Side-chain swaps in a minibinder against a HAD family hydrolase

The target is a HAD family hydrolase from Eubacteriales.

Target sequence: MYKVAIFDLDGTLLNTLKDLADACNFALRSHGFSEHQIDEYKYFLGNGVYKLVERALPMDKKDGETVDKVLTEFKKYYEKHKSDFTKPYDGIEELLIALKETGIKTAVVSNKPHEFAVEIVERYFGKSFDIVFGKREGYLAKPDPTTVIETLNHFKCKKEEAVYIGDSDVDMFTGKNAGLFSIGVAWGFRGARELSAAGANKIVYTSEELLSEIIK

Starting binder sequence: HPLLDGVQRADRAANNNEARRRVIAMARSAIRQAQHEMGDGGSEEQKRALQPILKIGYRARRKA

All structures and binding outcomes here are computed predictions, not laboratory measurements.

The first variant makes one swap in the binder's second helix, I31→V. The predicted outcome for binding is essentially no change. Isoleucine only grazes the target's E101, and valine, one carbon smaller, does the same, so that carbon seems to contribute little. The starting sequence remains the working design, against which the next variant is judged.

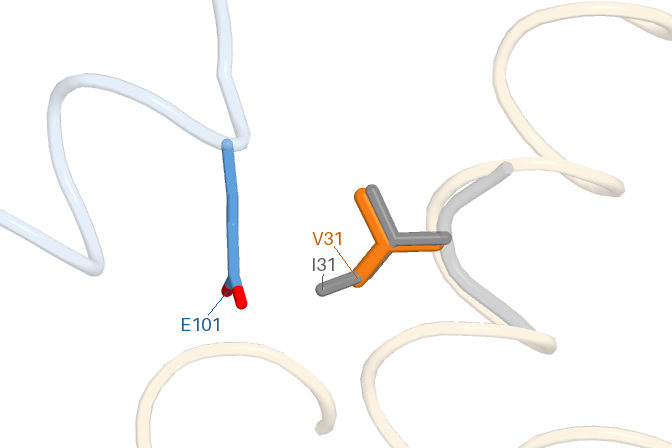
The binder's I31→V swap beside target E101, with the old side chain in gray, the new one in orange and the target's residues in blue. Here and below, any dashes link polar atoms that lie close in one sampled model; the text goes by what most predictions agree on, which may be fewer bonds.

With Y58→W in its third helix, the binder is predicted to hold the target far more loosely. Tyrosine lies against the target's E94, L95, E208 and L211, and forms hydrogen bonds with S207 and the backbone of E208. The tryptophan variant has no reliably predicted placement on the target. Tryptophan is also aromatic, but it is bulkier and has no hydroxyl, so it probably cannot match this combination of fit and hydrogen bonding. Y58 stays.

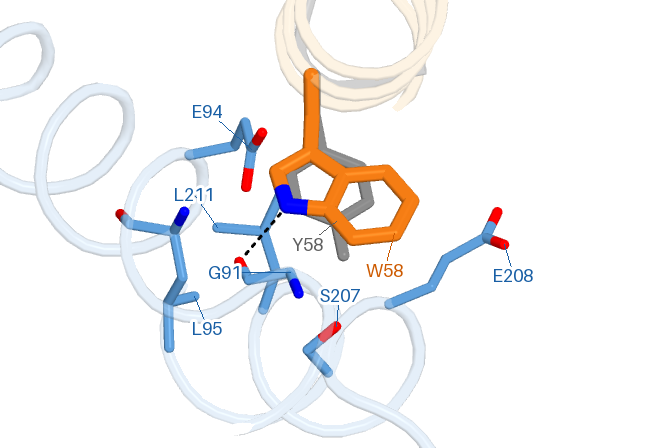
Y58→W on the binder, among target residues G91, E94, L95, S207, E208 and L211.

When K55→L, also in the third helix, is set against the working design, the predicted advantage goes to the variant. Lysine touches the target's S212 and hydrogen-bonds to it, whereas leucine rests against the target's L211. An exposed hydrogen bond is often worth little because water competes for it, and covering a nonpolar side chain is plausibly the better bargain. L55 enters the working design.

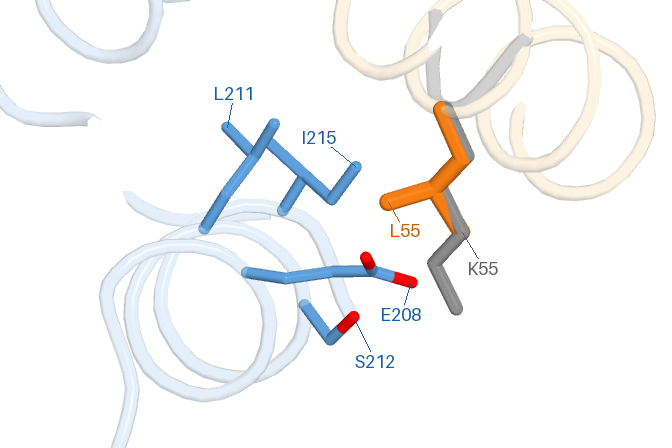
K55→L on the binder, with target residues E208, L211, S212 and I215.

The R61→K swap, farther along the same helix, hurts predicted binding. Both side chains lie against the target's E94 and I97 and form a salt bridge with its E101, so the contacts alone do not explain the loss. Arginine's longer reach and broad, flat charged group may give the same bridge a better geometry. The working design keeps R61.

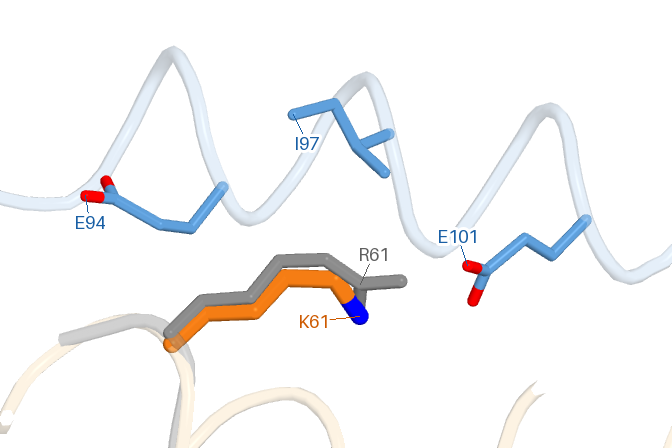
R61→K on the binder, with target residues E94, I97 and E101.

For A34→L in the second helix together with Q51→R in the third, predicted affinity is improved. Neither alanine nor leucine at binder position 34 has a lasting contact with the target. Glutamine at 51 hydrogen-bonds to the backbone of the target's I215 and touches I215 and K216. Arginine still touches I215 but bonds to the backbone of the target's S212 instead. The gain could come from this rearrangement or from an effect of leucine on the binder's own fold, and a paired change cannot tell them apart. Both swaps are carried forward.

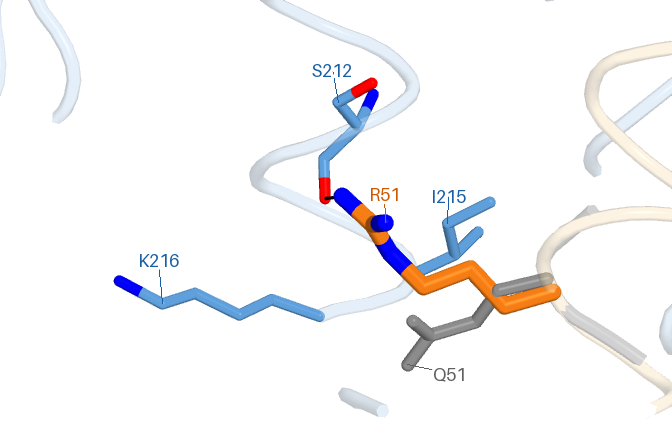
Q51→R on the binder, with target residues S212, I215 and K216.

Next comes R28→K in the binder's second helix, and computed binding comes out about the same. Arginine forms a salt bridge with the target's E101, while lysine only brushes that residue. This bridge appears dispensable here, perhaps because the binder's R61 also pairs with E101. With nothing gained, R28 remains.

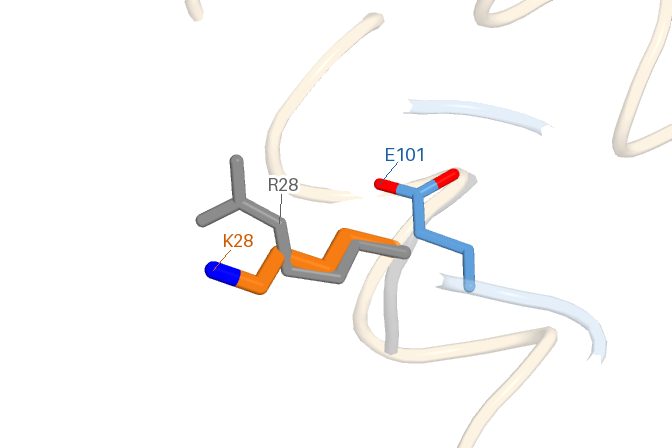
R28→K on the binder, beside target E101.

Once R62→N is introduced near the end of the third helix, the binder is expected to bind far more weakly. Arginine lies along the target's D90, G91 and E94 and forms a salt bridge with D90, which sits in a loop. Asparagine, short and neutral, loses the bridge and scarcely reaches G91 and E94. The binder's Y58 also loses its hydrogen bond to the target's S207, though it rests against that residue. A long, positive side chain thus seems to serve this acidic patch and may steady the nearby tyrosine too. R62 is retained.

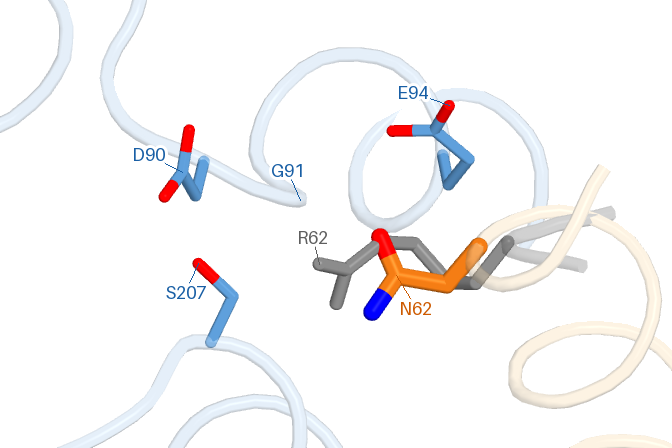
R62→N on the binder, with target residues D90, G91, E94 and S207.

Between a variant carrying both Y58→K and R62→Y and the working design, predicted binding favors the working design by a wide margin. No dependable bound arrangement emerges, so there are no new contacts to interpret. The pair removes both the ring that lies against the target's L95 and L211 and the charge that pairs with its D90. Each position has already proved sensitive alone, and either swap might account for the loss. Neither is kept.

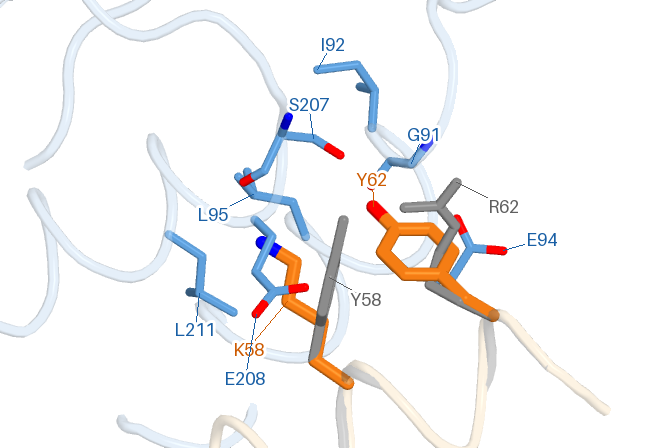
The binder's Y58→K and R62→Y overlaid on the earlier design's pose, with target residues including G91, E94, L95, S207, E208 and L211.

Combining R51→V with Y58→K severely hurts predicted binding. Again the binder cannot be placed on the target with confidence. Valine has no side-chain group to replace arginine's hydrogen bond to the backbone of the target's S212. Lysine might seem a match for the target's acidic E94 and E208, but a flexible chain is probably a poor substitute for tyrosine's broad ring. Y58→K is common to this variant and the previous one, which makes it a suspect, although it is not tested alone. The working design is unchanged.

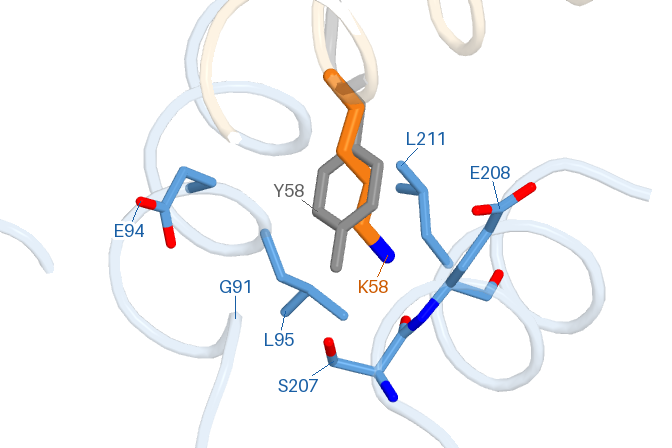
The binder's Y58→K overlaid on the earlier design's pose, with target residues G91, E94, L95, S207, E208 and L211.

Predicted affinity for R59→W, in the third helix, is heavily compromised. Arginine lies against the target's E208 and forms a salt bridge with it, while the tryptophan variant yields no trustworthy complex. A large neutral ring cannot supply the charge pairing and may also be hard to accommodate there. R59 stays.

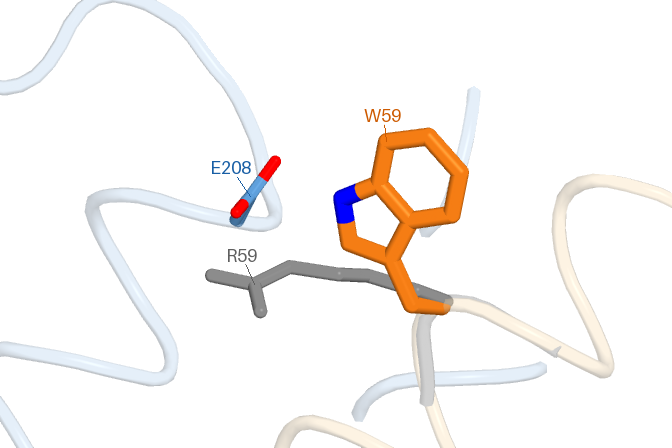
R59→W on the binder, beside target E208.

Two swaps are made together in the third helix, L50→E and R59→P. The result is a steep decline in predicted binding. In the working design, L50 touches the target's M1 and R59 pairs with the target's E208, but the variant's position on the target is uncertain. Glutamate puts a charge where a nonpolar contact was. Proline removes the salt bridge and, lacking a backbone amide hydrogen, may distort the helix that carries most of the interface. Their shares of the loss cannot be separated, and both are dropped.

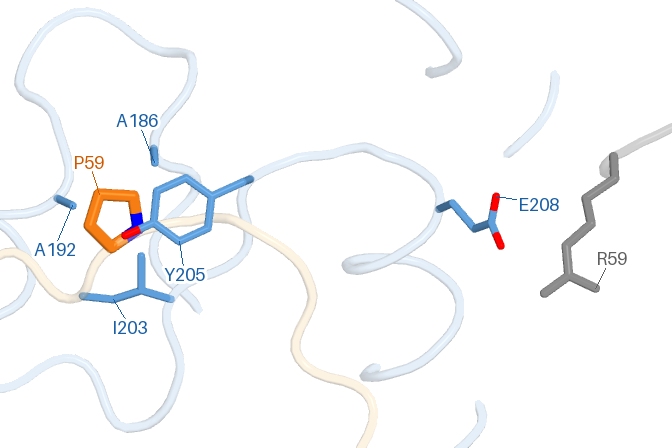
The binder's R59→P overlaid on the earlier design's pose, with target residues including I203, Y205 and E208.

With L54→I in its third helix, the binder is predicted to grip the target far more tightly. Leucine contacts the target's T102 and I215, and isoleucine keeps both while also reaching L211. The two side chains have the same atoms, but isoleucine branches closer to the backbone, a shape that apparently fits this largely nonpolar surface better. Elsewhere, the binder's R28 settles against the target's E101, and the binder's Q35 loses its hydrogen bond to that residue's backbone, so a small shift in seating may contribute. I54 joins the working design.

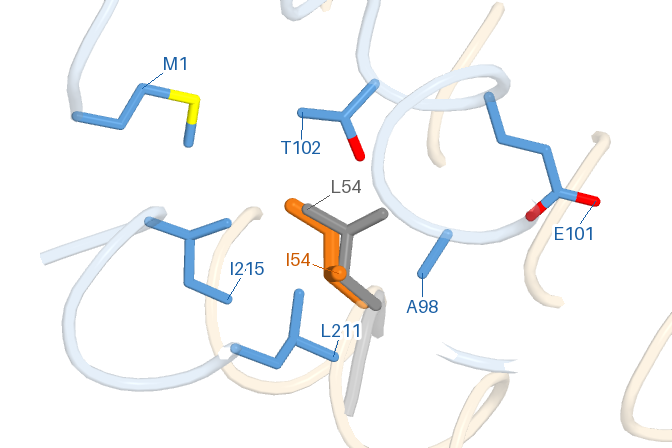
L54→I on the binder, with target residues including E101, T102, L211 and I215.

Comparing the third-helix pair R51→Q and P52→E with the working design gives the predicted advantage to the variant. Arginine at this stage touches the target's I215 and hydrogen-bonds to both the side chain and the backbone of S212. Glutamine, the starting residue, restores the bond to the backbone of the target's I215 and lies against I215 and K216. The binder's Q35 also stops packing against the target's T102.

Binder position 52 has no persistent target contact with either residue, but replacing proline may make the helix more regular. Because position 51 has now changed in both directions within improved pairs, neither glutamine nor arginine can be called superior, and the partner swaps may matter as much or more. Q51 and E52 are carried forward.

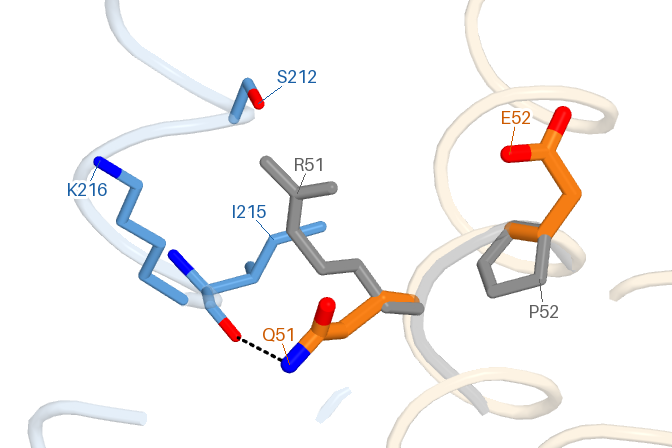
R51→Q and P52→E on the binder, with target residues S212, I215 and K216.

Making R28→K and R62→D together greatly harms modelled binding. The two arginines form salt bridges with the target's E101 and D90 respectively, and the variant finds no convincing way to sit on the target. R28→K alone was about neutral in an earlier working design, so suspicion falls mainly on R62→D. Aspartate would bring a negative charge close to the target's D90 and E94, likely turning attraction into repulsion. Both arginines stay.

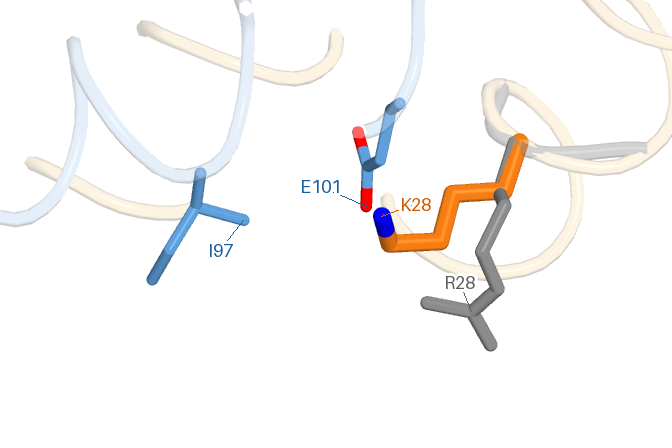
The binder's R28→K overlaid on the earlier design's pose, with target residues I97 and E101.

For I54→F, computed affinity is sharply reduced. Phenylalanine keeps the contacts with the target's T102 and I215, but touches M1 in place of L211. The binder's L55 also loses a contact it has been making with the target's I215, while Y58 gains a hydrogen bond to the backbone of the target's G91. The ring is probably too bulky for the space isoleucine fills, and may nudge the helix out of its close fit. I54 is kept.

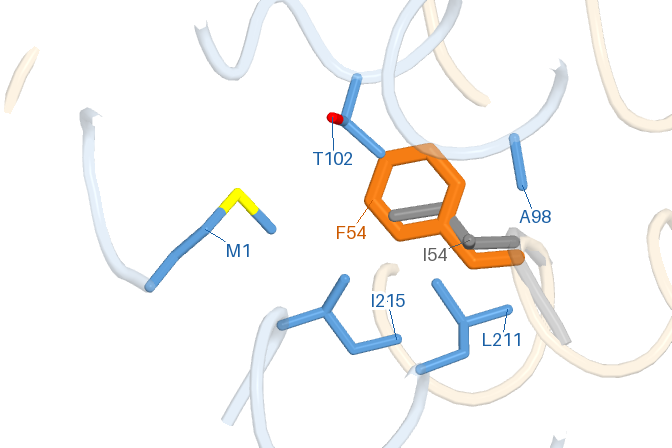
I54→F on the binder, with target residues M1, A98, T102, L211 and I215.

The binder then receives R61→F, and the outcome is a decline in predicted binding. Phenylalanine lies against the target's E94 and I97 as arginine does, but cannot form the salt bridge with E101. A new hydrogen bond from the binder's Y58 to the backbone of the target's G91 evidently does not compensate. Since lysine keeps the bridge and also fares worse, the position seems to favor arginine's particular shape as well as its charge. R61 remains.

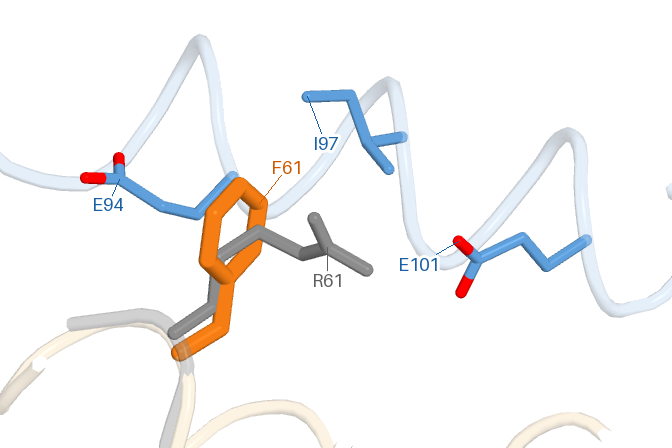
R61→F on the binder, with target residues E94, I97 and E101.

The best design overall carries A34→L, P52→E, L54→I and K55→L. It is predicted to bind far better than the starting binder, and its interface is modelled with confidence.

Final binder sequence: HPLLDGVQRADRAANNNEARRRVIAMARSAIRQLQHEMGDGGSEEQKRALQEIILIGYRARRKA

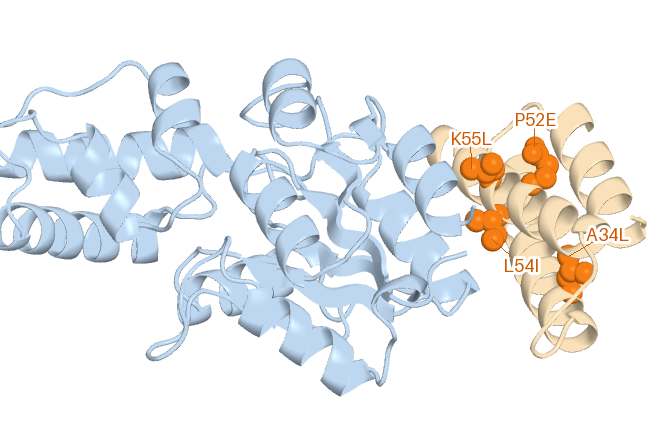
The whole final complex, with the target in pale blue, the binder in pale orange and the side chains that differ from the start as orange spheres.

The predictions favor a binder whose third helix brings compact nonpolar side chains to the target's L211 and I215. Isoleucine suits binder position 54 much better than leucine or phenylalanine, and leucine suits 55 better than lysine. At binder position 58 they favor tyrosine, which lies against the target's E94, L95, E208 and L211 while hydrogen-bonding to S207. Around this center they favor arginines at binder positions 59, 61 and 62, paired with the target's E208, E101 and D90 respectively.

The edges look more tolerant. Binder position 28 accepts lysine, 31 accepts valine, and 51 can reach the target's backbone with either glutamine or arginine. The binder's L34 and E52 belong to improved variants, though neither has a steady target contact or a separately established benefit. The predictions argue against larger rings at binder positions 54 and 58, aromatic replacements for the interface arginines, lysine at 61, and a short neutral side chain at 62. On the less direct evidence of paired swaps, they also discourage lysine at 58, an acid at 62 and proline within the binding helix.